# Mutations in a minibinder against an Armatimonadota tetratricopeptide repeat protein

The target is a tetratricopeptide repeat protein from an Armatimonadota bacterium.

Target sequence: MGAQPAREEMDARYARGVELRINGQYDEAIQILDSILEADPGHVQARHEKALALCYSGLFDESIAEFERVREEAPDFLQARNNLGLTYAMLGMNDEAKAEFQFVLARDPNNEVALKNIVYFQ

Starting binder sequence: MTEEEIEEFEKALREKLSEIAEERGISPEAFENIIYFSVNMAEDGPPNKNYEDNFAKRLMEYYKQ

Predicted structure:
């Protein structure tokens, strides 16, 4: 399989993983997203979706680890920063949550998610 | 999720977590923050009874530590 067909297969797996996560099939979503990450460990979009699926299935420590990897590789991925902040906040990690929302607002002062949530840490 | 589904999820989550909050001495303010942010995370997923029950159970296990 050439590079373009392999990319098309990865894109199809990604779309399926997102669909599974949206439908609440978190274990299946994680399995597909892991297959993408085995082939491309730097696929930050897949890692972000895996972090979400882990969070919604209650595997919070693993979710945070994956979100933090996304932050290392794509620090300006503001949607992922907001989702990490929400995860921290839900678990009572208030200083960490505040820092994430502040980072988002420094980059995008009109970010609605960060504006909505920062008020709980002022 | 619809507003009604979100309200049902929040109600179920409050019922399941209230015992832990009392046992752990979690302040009312902290309890409300936990509920608020848990509901925000759930808003991205579709309604799923097993998700809601499992999520609350695992969150309770997390806070038992």
């Amino acid at each position: 399989m050439g590079a373009q067909p392999a990319r098309e297969e990865m894109d199809a797996r990604y779309a399926r993983g997102v669909e599974l996560r949206i439908n609440g099939q978190y274990d299946e979503a994680i399995q597909i997203l892991d297959s993408i990450l085995e082939a491309d460990p730097g696929h930050v979009q897949a890692r972000h979706e895996k972090a979400l699926a882990l969070c919604y299935s209650g595997l919070f420590d693993e979710s945070i680890a994956e979100f933090e990897r996304v932050r290392e590789e794509a620090p300006d991925f503001l949607q992922a920063r907001n989702n990490l902040g929400l995860t921290y906040a839900m678990l009572g990690m208030n200083d960490e949550a505040k820092a994430e929302f502040q980072f988002v607002l420094a980059r995008d002062p009109n970010n609605e998610v960060a504006l909505k949530n920062i008020v709980y840490f002022q | 999720m619809t507003e009604e589904e979100i309200e049902e999820f929040e109600k179920a989550l409050r019922e399941k977590l209230s015992e832990i909050a009392e046992e752990r001495g979690i302040s009312p303010e902290a309890f409300e923050n936990i509920i608020y942010f848990s509901v925000n995370m759930a808003e991205d997923g579709p309604p799923n009874k097993n998700y809601e029950d499992n999520f609350a159970k695992r969150l309770m296990e997390y806070y038992k530590q």

All structures, and all judgments of whether a mutation strengthens, weakens or maintains binding, are computed rather than measured.

## Trial 1: phenylalanine 37 to leucine

Mutating phenylalanine 37 to leucine is expected to hurt greatly relative to the starting design, the initial baseline. Phe37, in the binder's second helix, sits among target Leu86, Ala89, Met90, Asn117, Tyr120 and Phe121. The variant cannot be placed reliably, perhaps because leucine lacks the broad, flat ring that fills this largely hydrophobic pocket.

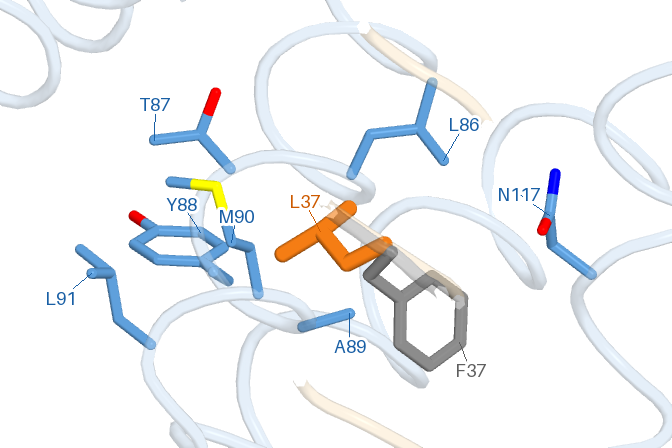
Phenylalanine 37 to leucine, laid onto the earlier pose near target Leu86, Ala89 and Met90, with the old side chain gray, the new one orange and target residues blue. In every panel, a dashed line is a polar contact in that particular model; some don't hold up in repeat predictions, and the text doesn't count them.

## Trial 2: phenylalanine 37 to tyrosine

Changing phenylalanine 37 to tyrosine is expected to hurt, and the binding mode becomes uncertain. The ring survives but gains a hydroxyl group, which may be too bulky or polar for the pocket around target Leu86, Met90 and Phe121.

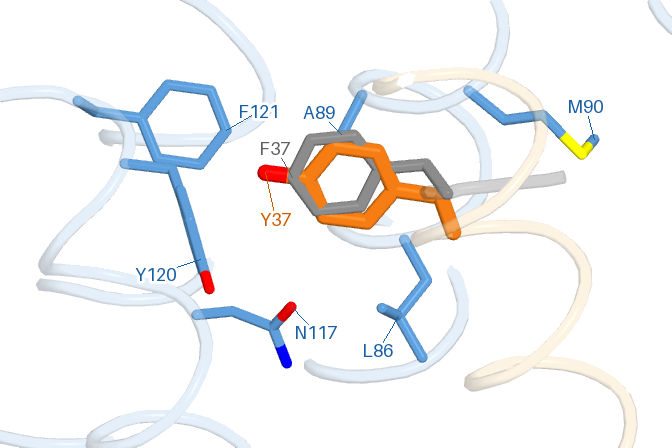
Phenylalanine 37 to tyrosine, with target Leu86, Met90, Tyr120 and Phe121.

## Trial 3: tyrosine 36 to asparagine

The mutation of tyrosine 36 to asparagine is expected to hurt. In the binder's second helix, Tyr36 lies against target Tyr120. A short amide probably cannot replace this contact between aromatic side chains, although the variant's placement is too doubtful to confirm that.

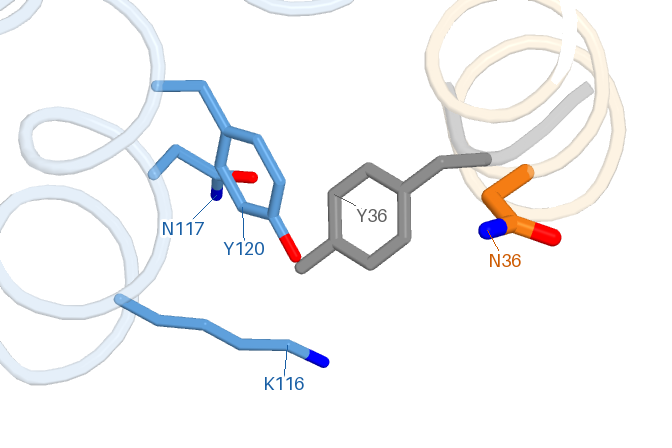
Tyrosine 36 to asparagine, laid onto the earlier pose beside target Lys116, Asn117 and Tyr120.

## Trial 4: phenylalanine 37 to methionine

Switching phenylalanine 37 to methionine is expected to hurt, and no dependable complex emerges. Methionine is hydrophobic and flexible, so the result suggests that the pocket by target Tyr120 and Phe121 selects for shape as well as nonpolar character.

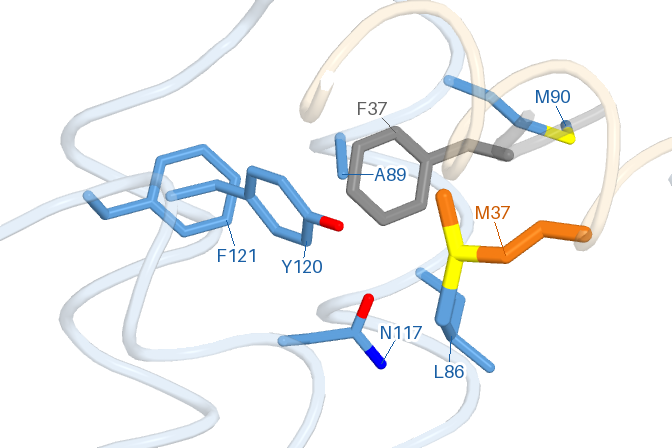
Phenylalanine 37 to methionine, with target Leu86, Met90, Tyr120 and Phe121.

## Trial 5: phenylalanine 37 to leucine and asparagine 40 to serine

Together, phenylalanine 37 to leucine and asparagine 40 to serine are expected to hurt severely. Asn40, a helical turn beyond Phe37, hydrogen-bonds to target Lys116 in the baseline, while the variant's contacts are unresolved. The leucine alone carries a large predicted penalty, so the serine's effect cannot be read here.

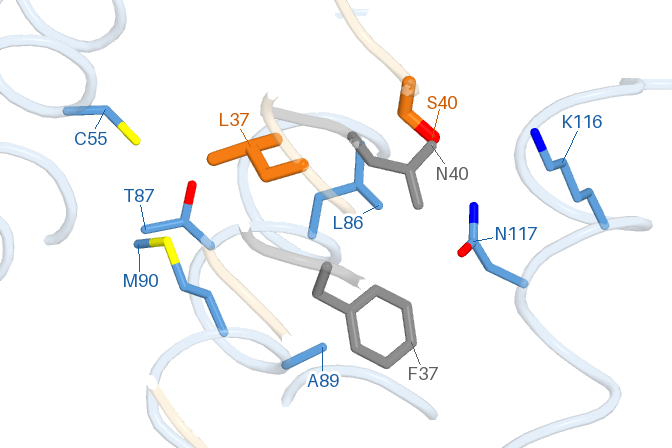
Phenylalanine 37 to leucine and asparagine 40 to serine, with target Leu86, Met90, Lys116 and Asn117.

## Trial 6: proline 46 to methionine

Mutating proline 46 to methionine is expected to make little difference. Pro46, in the loop between the binder's second and third helices, rests on target Ile22 and Asn23. Methionine meets target Tyr56 instead, while binder Tyr51 loses that same partner. The gains and losses appear to cancel, and the baseline stands.

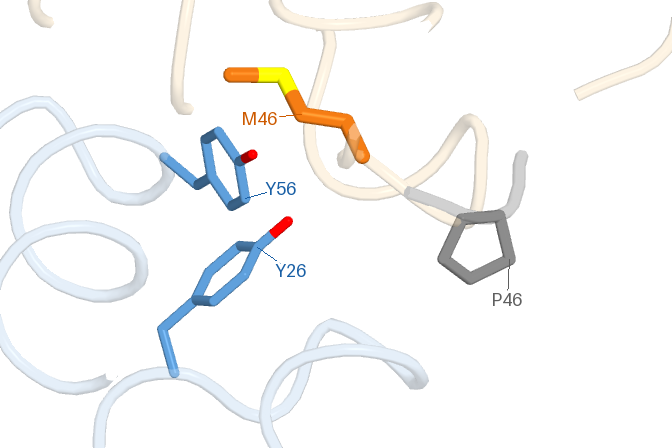
Proline 46 to methionine near target Tyr26 and Tyr56, with the old binder laid onto the new pose.

## Trial 7: phenylalanine 37 to valine

A change from phenylalanine 37 to valine is expected to hurt. No trustworthy arrangement is found, and the small, branched side chain presumably leaves much of the pocket empty. Neither the nonaromatic residues nor tyrosine appear to match the fit of phenylalanine.

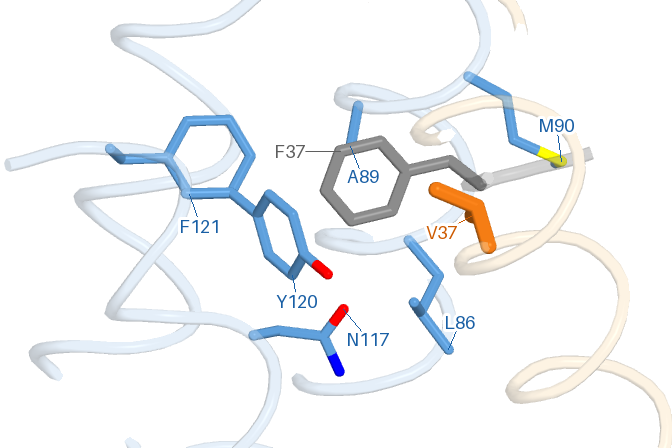
Phenylalanine 37 to valine, with target Leu86, Ala89, Met90 and Phe121.

## Trial 8: tyrosine 62 to arginine

Converting tyrosine 62 to arginine is expected to hurt. Near the end of the binder's third helix, Tyr62 covers target Phe60 and Leu91. The variant's position is unclear, but a flexible, charged side chain is plausibly a poorer cover for this hydrophobic patch than a ring.

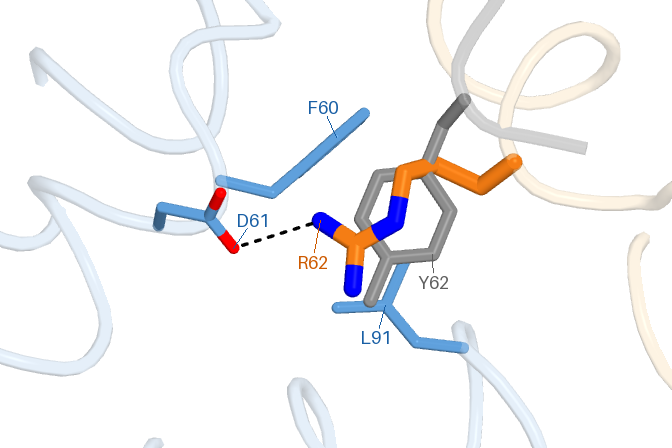
Tyrosine 62 to arginine, with target Phe60, Asp61 and Leu91.

## Trial 9: proline 46 to asparagine

With proline 46 changed to asparagine, binding is expected to stay about the same. Like methionine, asparagine trades target Ile22 and Asn23 for Tyr56. New contacts link binder Asn40 to target Leu86, the binder's Gly45 backbone to target Arg21, and binder Leu59 to target Met90. This loop position seems tolerant, and the baseline keeps proline.

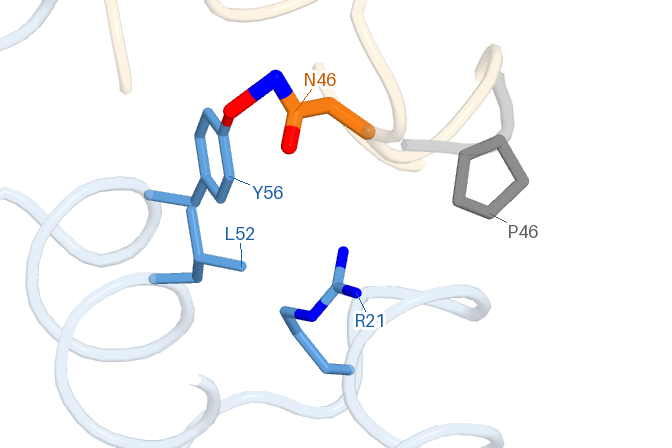
Proline 46 to asparagine near target Arg21, Leu52 and Tyr56, with the old binder laid onto the new pose.

## Trial 10: aspartate 44 to serine

The mutation of aspartate 44 to serine is expected to be roughly neutral. Both short side chains only graze target Tyr56 from the binder's loop, so there seems little to lose. Binder Asn48 and Phe55 gain contacts with target Ser57 and Leu91, respectively, while binder Met41 leaves target Leu86. The mutation is not retained.

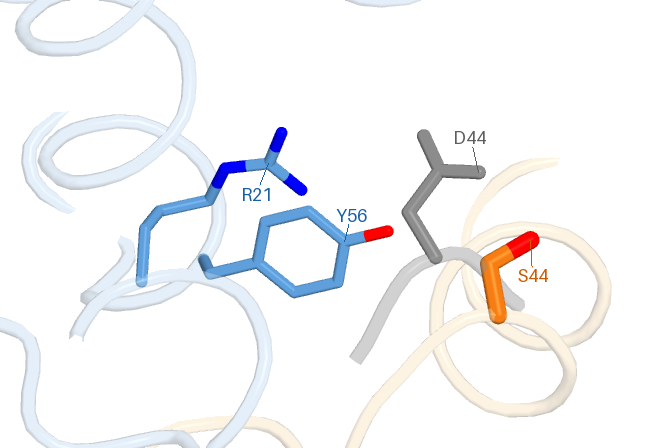
Aspartate 44 to serine, with target Arg21 and Tyr56.

## Trial 11: tyrosine 51 to glutamine and glutamate 52 to alanine

Combining tyrosine 51 to glutamine with glutamate 52 to alanine is expected to help greatly. Both lie in the binder's third helix. Tyr51 contacts target Tyr26 and Tyr56, whereas glutamine keeps Tyr26 and hydrogen-bonds to the backbone of target Gly24. Neither residue at position 52 engages the target consistently.

Elsewhere, binder Tyr36 gains a hydrogen bond to target Asn117, binder Glu43 meets target Val113, and binder Asp44 forms a salt bridge with target Arg21, although binder Met41 loses target Leu86. The slimmer glutamine may let the interface settle, and alanine may stabilize the helix, but their contributions cannot be separated. Both enter the baseline.

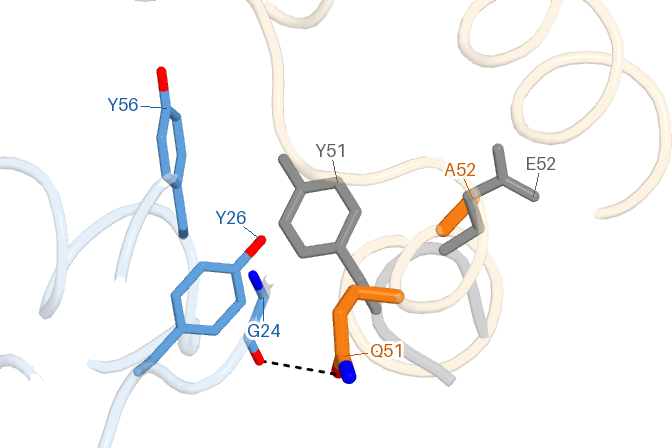
Tyrosine 51 to glutamine and glutamate 52 to alanine, with target Gly24, Tyr26 and Tyr56.

## Trial 12: glutamate 43 to arginine and tyrosine 63 to arginine

Pairing glutamate 43 to arginine with tyrosine 63 to arginine is expected to hurt badly. In the binder's loop, Arg43 gives up the contact with target Val113 and finds no lasting replacement. At the end of the third helix, Arg63 preserves tyrosine's contact with target Leu91 and its hydrogen bond to the Met90 backbone, but not the one to Gly92. Binder Asp44 also loses its salt bridge, and binder Met41 shifts off target Met90. This trial alone cannot assign the penalty to either mutation.

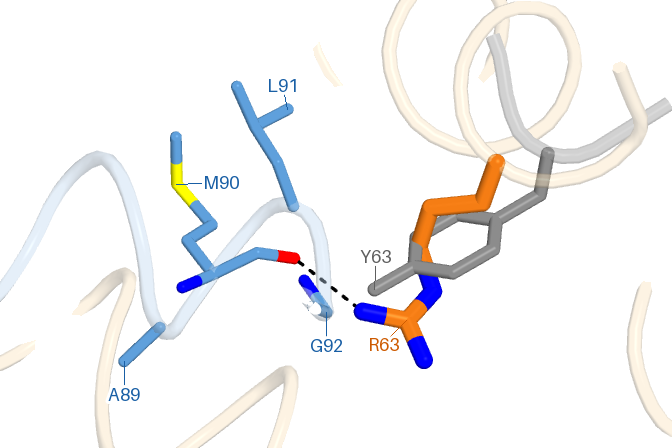
Tyrosine 63 to arginine, with target Ala89, Met90, Leu91 and Gly92.

## Trial 13: tyrosine 62 to proline

Mutating tyrosine 62 to proline is expected to hurt greatly, and leaves the complex poorly defined. As with arginine, the ring that covers target Phe60 and Leu91 is gone. Proline also lacks a backbone amide hydrogen and may distort the binder's third helix, which could explain the larger penalty.

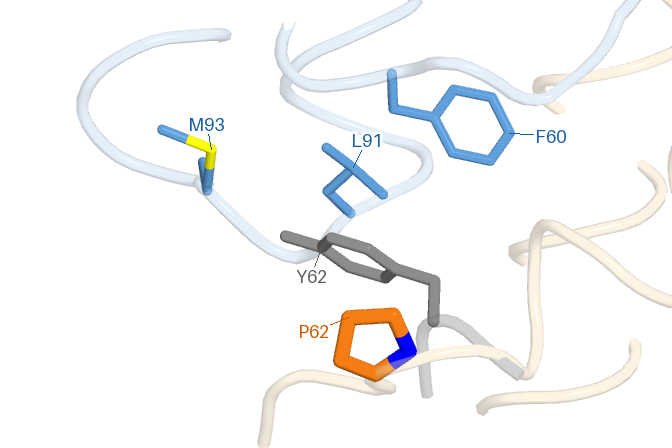
Tyrosine 62 to proline, with target Phe60, Leu91 and Met93.

## Trial 14: tyrosine 63 to arginine

On its own, tyrosine 63 to arginine is expected to help, and it joins the baseline. Arginine still lies against target Leu91 and hydrogen-bonds to the backbone of target Met90 and Leu91, rather than Met90 and Gly92. Its guanidinium group probably suits the exposed carbonyls at the end of this target helix. Binder Tyr62 also gains contact with target Asp61, including a hydrogen bond. By inference, the penalty in trial 12 comes from Arg43, alone or in combination.

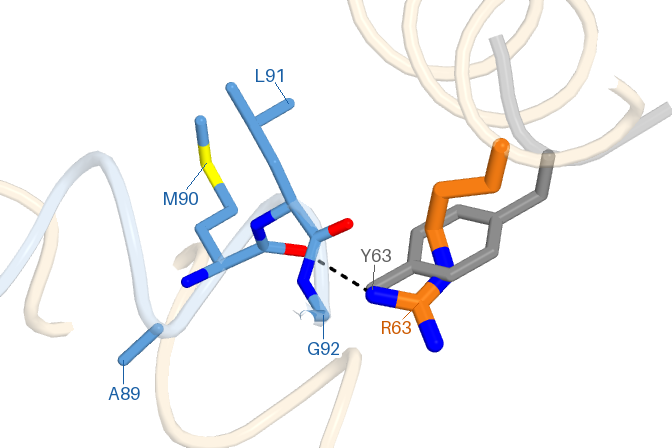
Tyrosine 63 to arginine, with target Met90, Leu91 and Gly92.

## Trial 15: aspartate 44 to glutamate

Lengthening aspartate 44 to glutamate is expected to help. The salt bridge with target Arg21 gives way to close contact with Arg21 and Leu52 and hydrogen bonds to target Gln79 and Asn83. Binder Glu43 also reaches target Gln79 and Asn82. The extra reach apparently outweighs the like charge of nearby target Glu49 and the contacts lost by binder Ser38 and Ala42. Glu44 is carried forward.

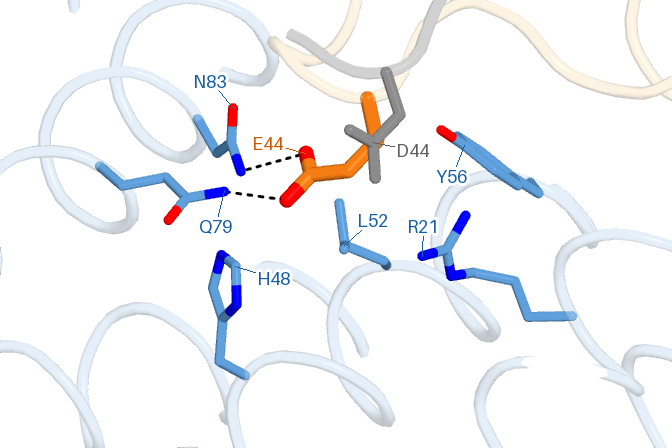
Aspartate 44 to glutamate, with target Arg21, Leu52, Gln79 and Asn83.

## Trial 16: methionine 41 to serine

Shortening methionine 41 to serine is expected to hurt severely. From the binder's second helix, Met41 nestles among target Cys55, Tyr56 and Met90. Serine offers only a hydrogen bond to Tyr56, probably a poor exchange for buried nonpolar surface. Binder Phe37 also loses target Tyr120, and the contacts of binder Glu43 rearrange.

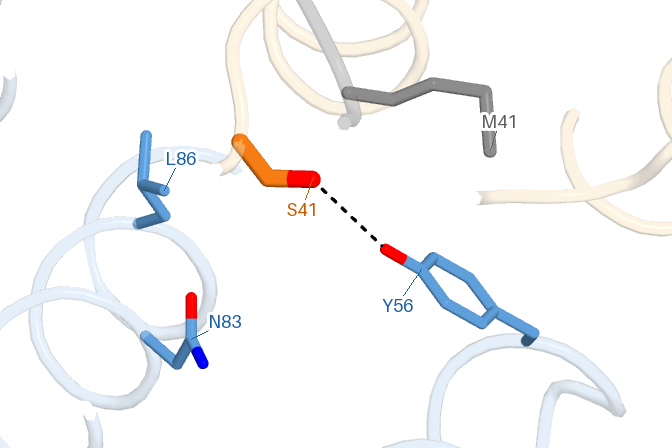
Methionine 41 to serine near target Tyr56, Asn83 and Leu86, with the old binder laid onto the new pose.

## Trial 17: asparagine 48 to aspartate

The mutation of asparagine 48 to aspartate is expected to hurt greatly. In the binder's loop, Asn48 hydrogen-bonds to the backbone of target Ile22 and, through its own backbone, to target Tyr26. Aspartate merely brushes target Asn23, Gly24 and Tyr26. The likely reason is that a carboxylate, unlike an amide, cannot donate a hydrogen bond to a backbone carbonyl.

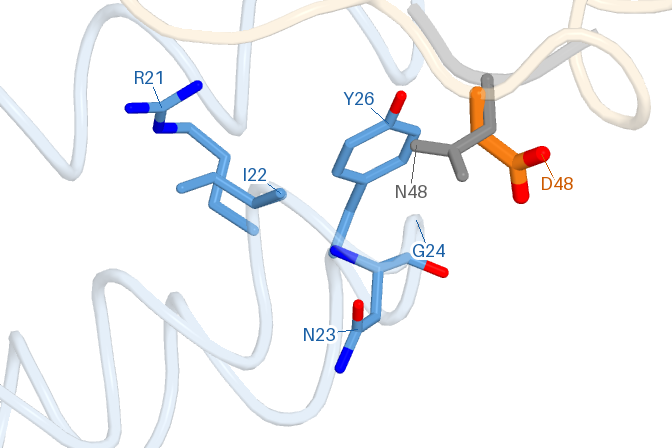
Asparagine 48 to aspartate, with target Ile22, Asn23, Gly24 and Tyr26.

## Trial 18: glutamate 44 to isoleucine

Changing glutamate 44 to isoleucine is expected to hurt badly. The hydrogen bonds to target Gln79 and Asn83 disappear, leaving only slight contact with target Arg21 and Tyr56, and binder Glu43 loses contact with target Asn82. Considered alongside aspartate and serine, the result suggests that this position rewards length combined with a polar tip.

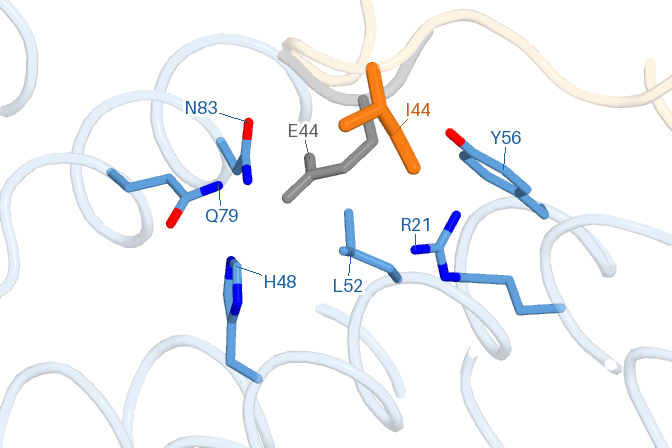
Glutamate 44 to isoleucine, with target Arg21, Leu52, Gln79 and Asn83.

## Trial 19: asparagine 40 to serine

By itself, asparagine 40 to serine is expected to hurt greatly. In this baseline, Asn40 only skims target Leu86 and Lys116, and serine still skims Leu86, so direct contacts do not explain the penalty. The effect may be indirect: binder Met41 moves from target Met90 to Leu86, and binder Glu43 loses its contact with target Gln79 and its hydrogen bond to Asn82.

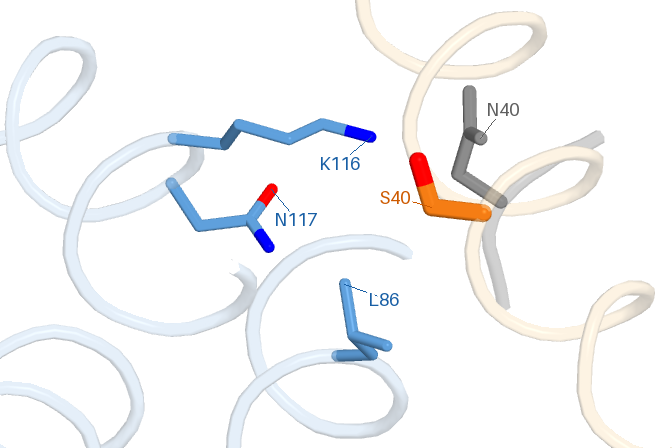
Asparagine 40 to serine, with target Leu86, Lys116 and Asn117.

## Final design

The best design is the baseline from trial 15, which carries tyrosine 51 to glutamine, glutamate 52 to alanine, tyrosine 63 to arginine and aspartate 44 to glutamate. It is predicted to bind far better than the starting design, and its interface is modelled with confidence.

Final binder sequence: MTEEEIEEFEKALREKLSEIAEERGISPEAFENIIYFSVNMAEEGPPNKNQADNFAKRLMEYRKQ

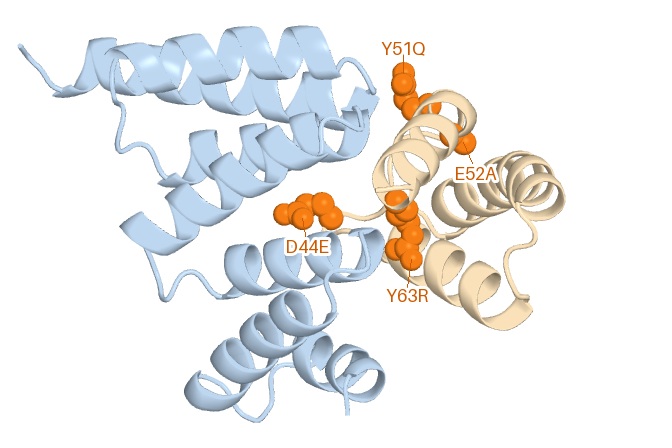
The final complex, with the target pale blue, the binder pale orange and side chains that differ from the start as orange spheres.

## What the predictions favor

The predictions favor a hydrophobic core supplied by two binder helices. The second needs phenylalanine at 37 for the pocket around target Leu86, Met90 and Phe121, a long nonpolar methionine at 41 against target Cys55, Tyr56 and Met90, and tyrosine at 36 beside target Tyr120. The third covers target Phe60 with Phe55 and Leu59, both untested, and with the ring of Tyr62.

Around this core, the predictions favor polar side chains with suitable reach. Glutamates at binder positions 43 and 44 engage target Gln79, Asn82 and Asn83, while binder Asn48 and Arg63 hydrogen-bond to the target backbone. Gln51 and Ala52 are supported only as a pair, and position 46 accepts both methionine and asparagine in the starting design.

The changes to avoid are smaller or hydroxylated residues at binder position 37, asparagine at 36, serine at 40 or 41, isoleucine at 44, aspartate at 48, arginine or proline at 62 and, probably, arginine at 43.